Biochemist: The target is a DUF1868 domain-containing protein from Macrostomum lignano, and the binder is a 76-residue minibinder.

Target: MEQQPHPISPKIDSTGAWSYFPGVTVICPLPAESRRRLESAAERALAAQPTLSRYFAPLPAASYHVTIAGVTKRGRTATRSDWLGTVRAKTAAGWPELADNLRRMQLKPAVVFKRFFSPNASIVGFDVALADESQNQLIEEARRLVCEGGKLPQYQALHCTLGYQYQRIPAAEEQVVKSELAAVQASVRQALLAEPPVMQLEAARLCWYRGMVQFIEWDGRSVPEELVADREVGSSLANYM

Starting design: MKIIVTKEELIDYFDQYADLWDEEKEELEKMSNEQLLKILYEVFGIDNVEIEGDDDGIDDEENLKYMIKLILMYLP

In silico complex, binder last:
């Protein structure tokens, strides 16, 4: 069966503008020093590539983080009314307790660079590993706090996303794009080899977001206006500043 | 030992991470239990799951490869 054409991602439109893609998640931001180095080594480096930048958009370095657990997102076809009902129910019960528990837990994983994503992935980024195996139990506990309704474990990878593909790469340009990506990856690896090579992540926190460029910590009690905006999922944020 | 899920629960799990279109979910619903478990393993690294109920799905290796690539492309 032939699939209908769809955008590359619900998170970014075909022009490279970020899309309305609201949700709630538990993240650990990268440390500020790592974010500062990666502004040059990743964000600006991706934007500077003459061919790659026509197909991938960099995330702002200020947004760089490791996701511990996804909580809830508005599905691409979910009506605003149903989504608002979900958000109201969760801010009334569930999310406030989660936010309080995360604050008390003070989960601050120490991680090391593991590997870059496959060049065939629709995202640019890297996996990390825990520097200390005992922290696995703390991450599992945080994931259990999120997953009260699910039978299956959370996605097991720990990774940091640097950018998203927004256009398909023509076959004639695949090798050039691969070479430019490798140059950015070398730059990122050099920035991540700072001494010590271990990154002490910031404490896990409950965040809401309206799209991929900013994650906003809150107490899970109020309903943020932009989390439940009167917009379609996938609509451009470029005109909604 | 094994986590027991329905086919619907497993497809919802894929959707949680990949934010699938309705037609993509419909294609997953047509797949055999064995192929759905292959996606779970290849994409998410999970191998301790059993799907309850009768397996009335269809094996299609091209569709399996397509769905693995698709779900990988949409992951956060």
């Amino acid at each position: 069966m032939e699939q209908q054409p769809h955008p590359i991602s619900p998170k970014i439109d075909s022009t490279g503008a970020w899309s309305y893609f609201p949700g709630v998640t538990v993240i650990c931001p990268l440390p500020a020093e790592s974010r500062r180095r990666l502004e040059s080594a990743a964000e600006r480096a991706l934007a500077a590539q003459p061919t790659l930048s026509r197909y991938f958009a960099p995330l702002p370095a200020a947004s760089y983080h490791v996701t511990i657990a996804g909580v809830t997102k508005r599905g691409r076809t979910a009506t605003r009314s149903d989504w608002l009902g979900t958000v109201r129910a969760k801010t009334a019960a569930g999310w406030p307790e989660l936010a309080d528990n995360l604050r008390r837990m003070q989960l601050k994983p120490a991680v090391v660079f593991k590997r870059f994503f496959s060049p065939n992935a629709s995202i640019v980024g890297f996996d990390v590993a825990l520097a200390d195996e005992s922290q696995n139990q703390l991450i599992e506990e945080a994931r259990r706090l999120v997953c009260e309704g699910g039978k299956l474990p959370q996605y097991q990878a720990l990774h940091c996303t640097l950018g998203y593909q927004y256009q398909r790469i023509p076959a004639a340009e695949e090798q050039v794009v691969k070479s430019e990506l490798a140059a950015v990856q070398a730059s990122v690896r050099q920035a991540l080899l700072a001494e010590p090579p271990v990154m002490q992540l910031e404490a896990a926190r409950l965040c809401w977001y309206r799209g991929m460029v900013q994650f906003i910590e809150w107490d899970g009690r109020s309903v943020p206006e932009e989390l439940v905006a009167d917009r379609e999922v996938g609509s451009s944020l470029a005109n909604y500043m | 030992m094994k986590i027991i899920v329905t086919k619907e629960e497993l497809i919802d799990y894929f959707d949680q991470y990949a934010d699938l279109w309705d037609e993509e979910k419909e294609e997953l619903e047509k797949m055999s239990n064995e192929q759905l478990l292959k996606i779970l393993y290849e994409v998410f690294g999970i191998d301790n799951v059993e799907i309850e109920g009768d397996d009335d799905g269809i094996d299609d290796e091209e569709n399996l490869k397509y769905m693995i690539k698709l779900i990988l492309m949409y992951l956060p």

How does it sit?

Structural biologist: The structures and binding outcomes here are all computer predictions, not measurements. Binder I3, V5, Y13, F44, I46, V49 and L75 gather around the target's K151 to Y155 loop. Binder D19 and E24 form salt bridges with target R76, while the fourth helix touches target I8, P10 and S122.

Biochemist: What do binder substitutions V5->M, L10->F, Y13->W and L75->S do?

Structural biologist: Predicted affinity is lower, and the model cannot place the mutant reliably. V5, L10 and Y13 lay against or near target L152, so larger side chains may crowd it.

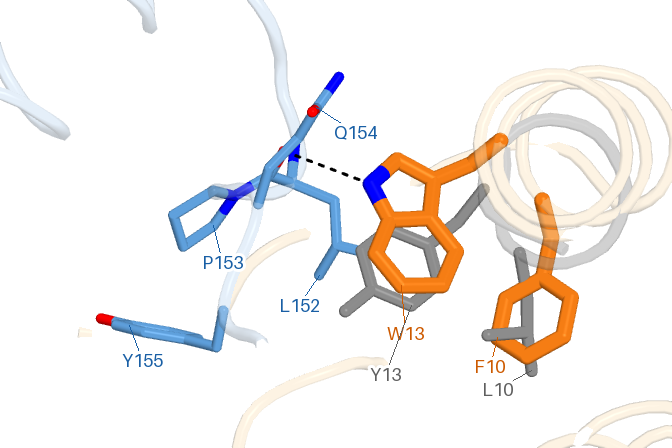
Y13->W and L10->F near target L152 to Y155, with old side chains gray, new ones orange and target residues blue. Only one of the repeated predictions is pictured each time, with dashes for its possible hydrogen bonds; a bond that most other predictions lack is treated as absent in the text.

Biochemist: And L20->H, E23->A, K30->M and I46->M?

Structural biologist: This is expected to be a weaker binder, with an uncertain pose. Alanine cannot keep E23's hydrogen bond to target H6, though any of the substitutions could be responsible.

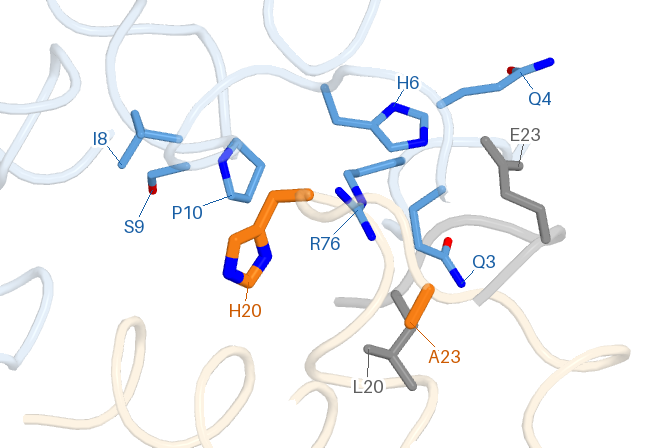
L20->H and E23->A near target H6 and R76, overlaid on the earlier pose.

Biochemist: What about I3->M, I4->L, E23->R and V43->N?

Structural biologist: Predicted affinity falls, and no dependable pose emerges. Flexible methionine may fit less snugly than I3 against target K151 and L152, and arginine reverses the charge facing target H6.

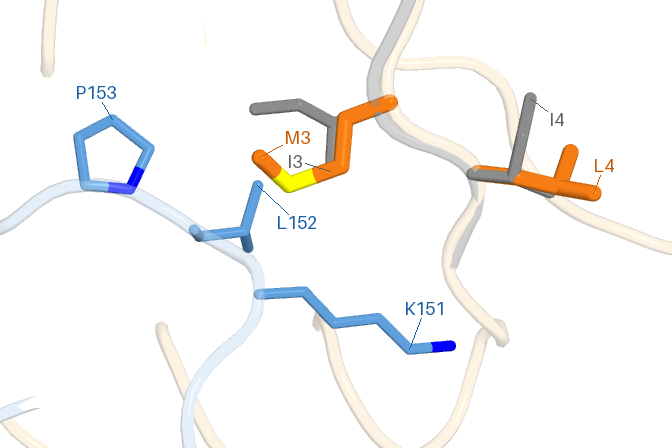
I3->M and I4->L near target K151 to P153, overlaid on the earlier pose.

Biochemist: D15->E, A18->P, E24->W and Y66->F?

Structural biologist: A weaker binder is expected, its placement unresolved. Tryptophan cannot form E24's salt bridge with target R76, and proline may disturb the first helix.

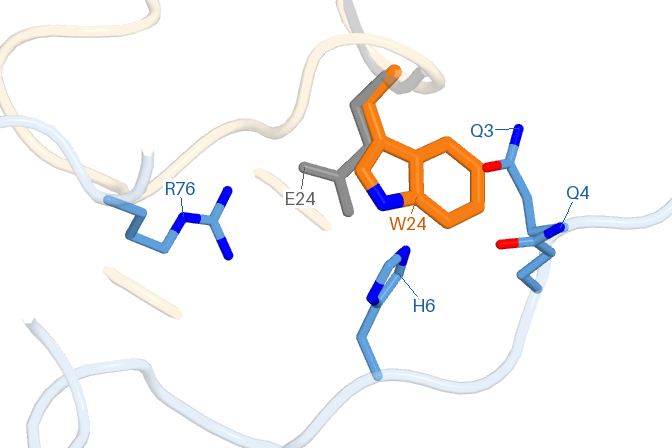
E24->W near target H6 and R76, overlaid on the earlier pose.

Biochemist: How about W21->H, E27->S, I46->L and P76->Y?

Structural biologist: Predicted affinity is much higher, making this the best design so far. P76 only grazed target K11. In a shifted pose, Y76 packs against target F117, I123 and H159, and its backbone hydrogen-bonds to target T161 and Y164. Binder H21 gives up target H6 but hydrogen-bonds to target R76. The terminal aromatic anchor is a plausible cause, though it isn't isolated.

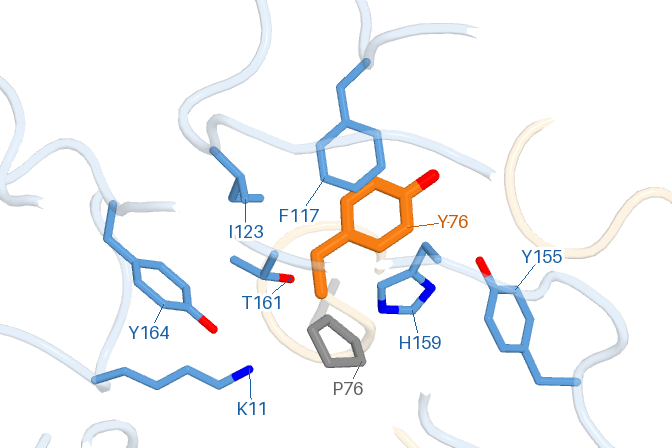
P76->Y with target F117, I123, H159, T161 and Y164.

Biochemist: Building on that, Y17->F, V43->F, K65->W and K69->V?

Structural biologist: That is expected to be a far weaker binder. Lacking Y17's hydroxyl, F17 loses hydrogen bonds to target Q154 and the Y155 backbone. Binder positions 17 and 44 also stop packing on target Y155, so this patch probably loosens.

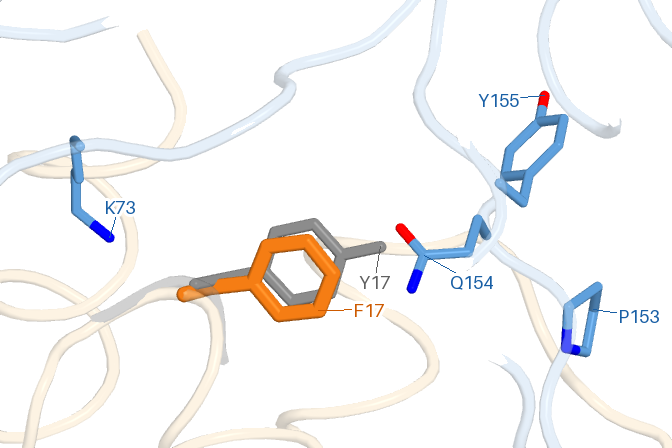
Y17->F with target K73, Q154 and Y155.

Biochemist: I3->A, E9->D, L20->F and M73->Y?

Structural biologist: Predicted affinity is about the same, so these aren't kept. A3 largely withdraws from target K151 and L152, but D9 preserves the salt bridge to K151. Binder Y73 trades target P7 and I8 for K11 and Y164. Gains and losses may cancel.

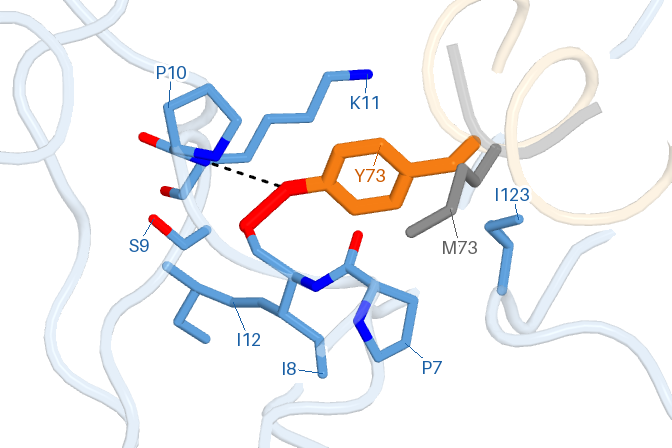
M73->Y with target P7 to I12 and I123.

Biochemist: What does L20->S do alone?

Structural biologist: It lowers predicted affinity. Both side chains merely brush target R76, but binder Y17 loses its hydrogen bond to the target's Y155 backbone. Leucine's bulk may support the binder's local shape.

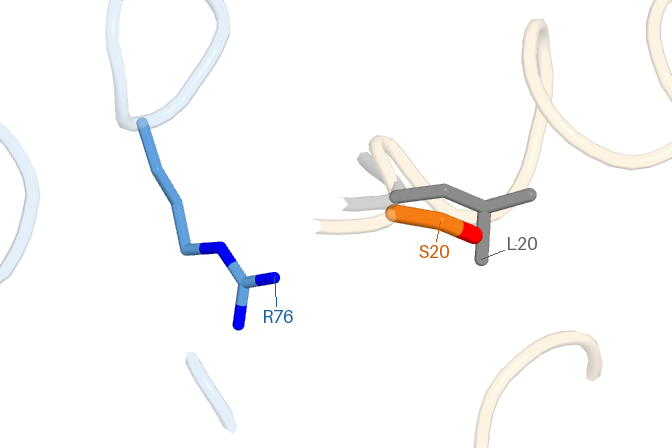
L20->S beside target R76.

Biochemist: V5->D, A18->E, D19->E and F44->R?

Structural biologist: Predicted affinity drops sharply, leaving no trustworthy pose. Charges replace V5 and F44, which packed on target L152 and Y155 respectively, and burying a charge is usually costly.

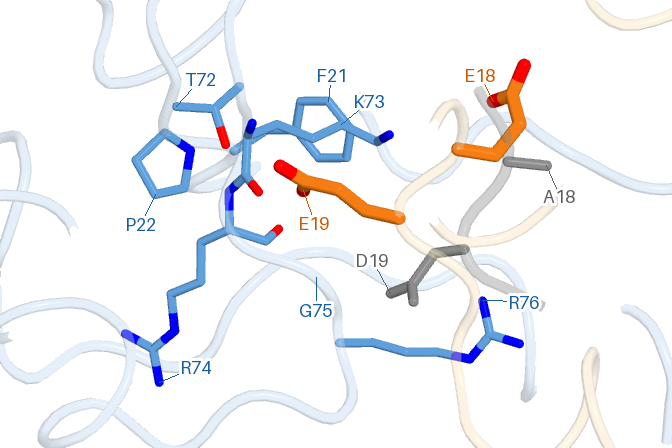
D19->E and A18->E near target K73 to R76, overlaid on the earlier pose.

Biochemist: And Y13->F, A18->Y, D19->H and L20->T?

Structural biologist: Expect a much weaker binder, again without a settled pose. Y13's hydroxyl, the likely partner of the target's P153 backbone, is gone, and the loop that hydrogen-bonded to target R76 is remodelled.

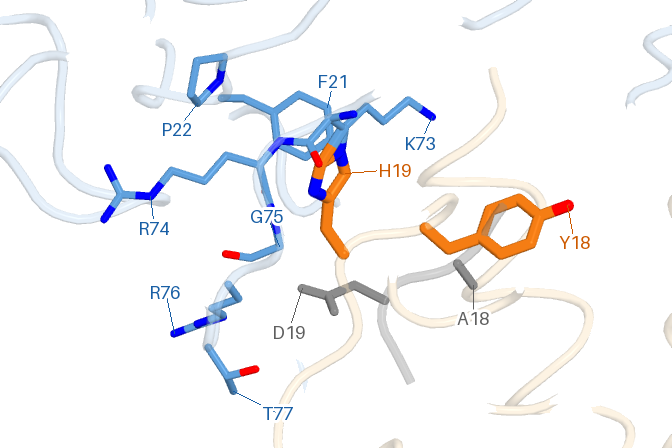
D19->H and A18->Y near target K73 to R76.

Biochemist: What of H21->Y, N63->G, L70->Y and Y74->M?

Structural biologist: This is expected to be a stronger binder and becomes the best design so far. Y21 spans target H6 and R76, as the original tryptophan did. M74 keeps target P10, F21 and K11 but releases K73 and R76, while binder M73 gains target S122 and I123. Better packing may outweigh binder E24's lost salt bridge, but no single substitution can be credited.

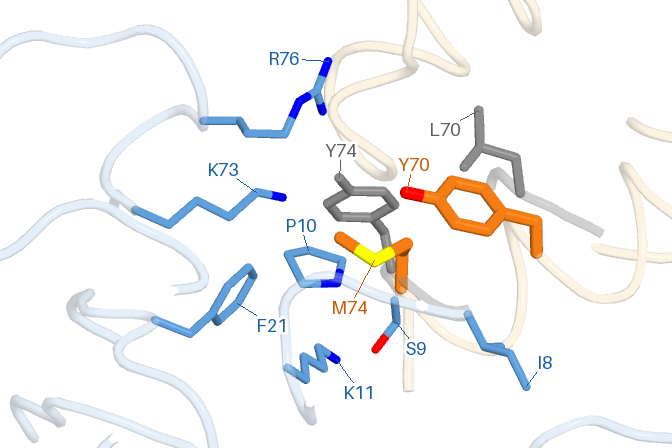
Y74->M and L70->Y with target I8, P10, F21, K73 and R76.

Biochemist: Does reverting with L46->I matter?

Structural biologist: Predicted affinity is essentially unchanged, and leucine stays. Either isomer supplies a hydrophobic surface for target P153.

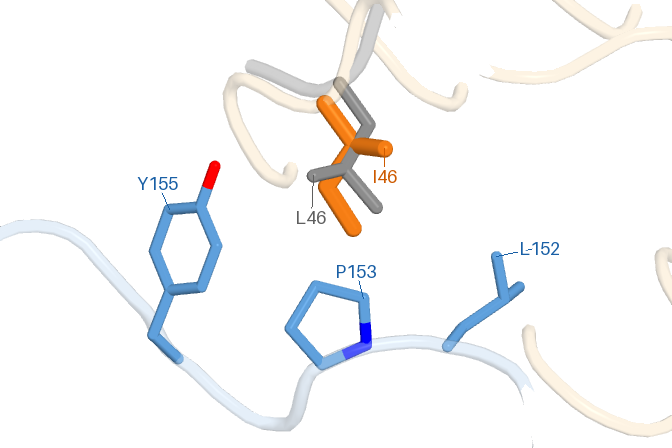
L46->I with target L152, P153 and Y155.

Biochemist: Y13->K, D19->E, Y70->A and Y76->F?

Structural biologist: Predicted affinity is far lower. F76 keeps the backbone hydrogen bonds but loses Y76's hydrogen bond to target Y155 and its packing there and on F117, I123 and H159. The hydroxyl may help seat the ring. However, E19 also loses the salt bridge to target R76, and binder M73 loses packing. K13 retains tyrosine's contacts.

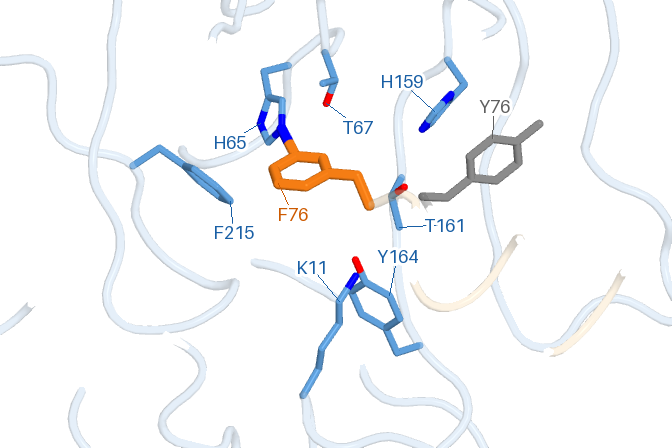
Y76->F with target K11, H159, T161 and Y164.

Biochemist: And L72->K by itself?

Structural biologist: Predicted affinity rises, giving a new best design so far. Both residues only skim target I123, so the effect looks indirect. Binder Y17 gains a hydrogen bond to target Q154, F44 forms a backbone hydrogen bond with target Q156, and L46 packs on Q156.

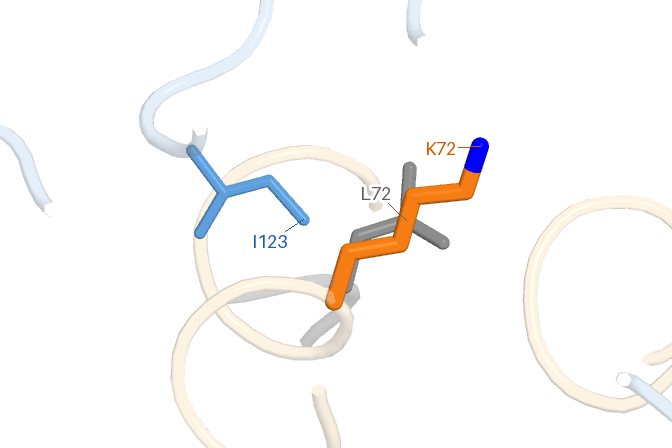
L72->K beside target I123.

Biochemist: Q35->E?

Structural biologist: The mutant is expected to be a weaker binder. Neither residue consistently touches the target. Binder Y76 loses packing on target A157, but the contacts don't explain why.

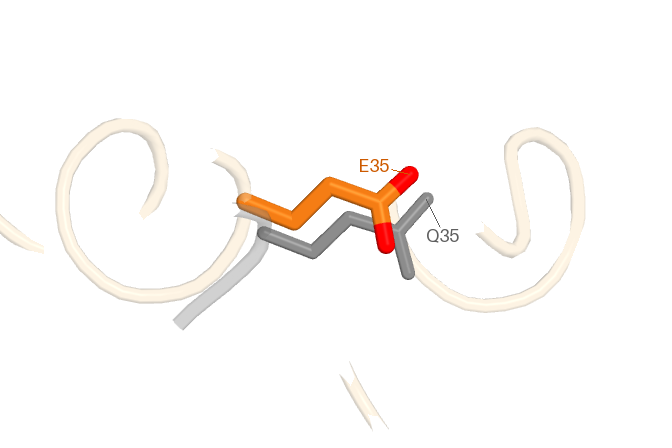
Q35->E, with no target residue close enough to draw.

Biochemist: How do L10->I, Y17->F, L20->A and Y70->E fare?

Structural biologist: Predicted affinity is much lower. F17 loses the hydrogen bond to target Q154 and the packing on Y155, E70 leaves target H6, and binder F44 loses its bond to target Q156. Both mutants containing F17 suffer, which implicates the hydroxyl without isolating it.

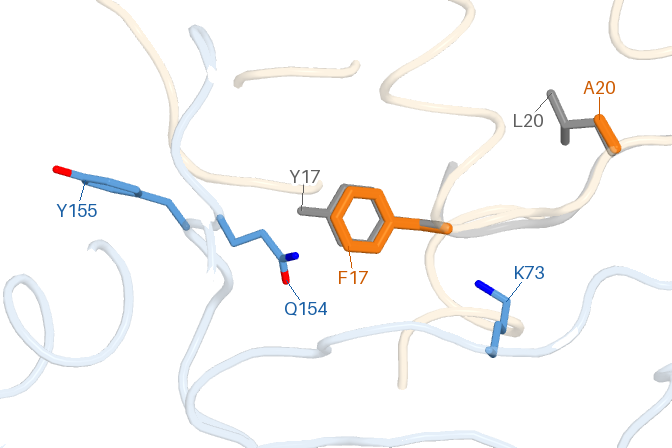
Y17->F and L20->A with target K73, Q154 and Y155.

Biochemist: Q16->K?

Structural biologist: It is expected to bind about as well, and isn't kept. The hydrogen bond to target K73 comes from the binder's backbone, which either residue provides.

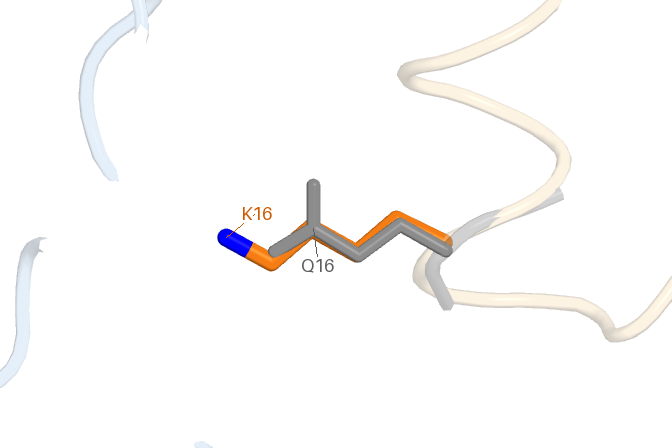
Q16->K, with no target residue drawn.

Biochemist: And D54->E?

Structural biologist: Predicted affinity holds level, so aspartate stays. This loop position keeps its charge and makes no lasting target contact either way.

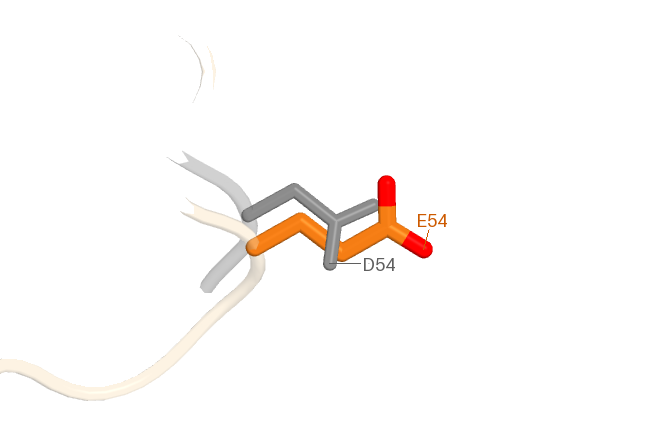
D54->E, with no target residue close enough to draw.

Biochemist: Which design is best overall?

Structural biologist: The one carrying W21->Y, E27->S, I46->L, N63->G, L70->Y, L72->K, Y74->M and P76->Y. Its predicted affinity is far higher than the starting design's, and its interface is modelled with confidence.

Final design: MKIIVTKEELIDYFDQYADLYDEEKESLEKMSNEQLLKILYEVFGLDNVEIEGDDDGIDDEEGLKYMIKYIKMMLY

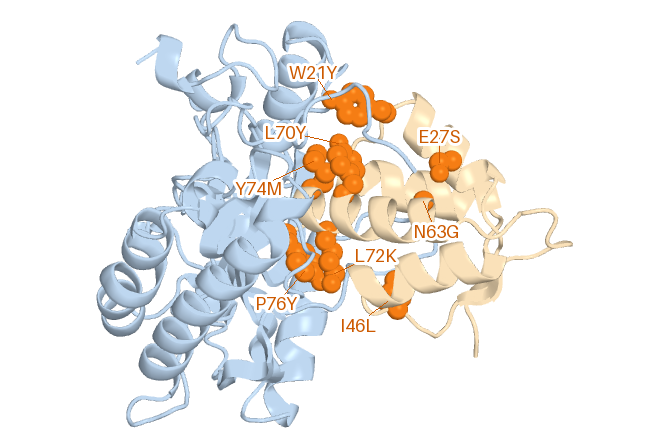
The final complex, with the target pale blue, the binder pale orange and side chains that differ from the start as orange spheres.

Biochemist: So what does this target want from a binder?

Structural biologist: The predictions favor hydrophobic side chains at binder positions 5, 44, 46, 49 and 75 around the target's K151 to Q156 loop, an acid at 9 for target K151, and tyrosines at 13 and 17 that both pack and hydrogen-bond. Around target R76 and H6, they favor aspartate at 19, a bulky hydrophobic residue at 20 and an aromatic ring at 21. At the binder's far end, they favor lysine over leucine at 72, methionines at 73 and 74 against target S9, P10, F21 and I123, and tyrosine at 76 against target F117, I123 and H159.

They disfavor serine at binder position 20 and glutamate at 35. With less certainty, since those substitutions came in groups, they also argue against charges at 5 and 44, replacing D19, or removing the hydroxyl from Y13, Y17 or Y76.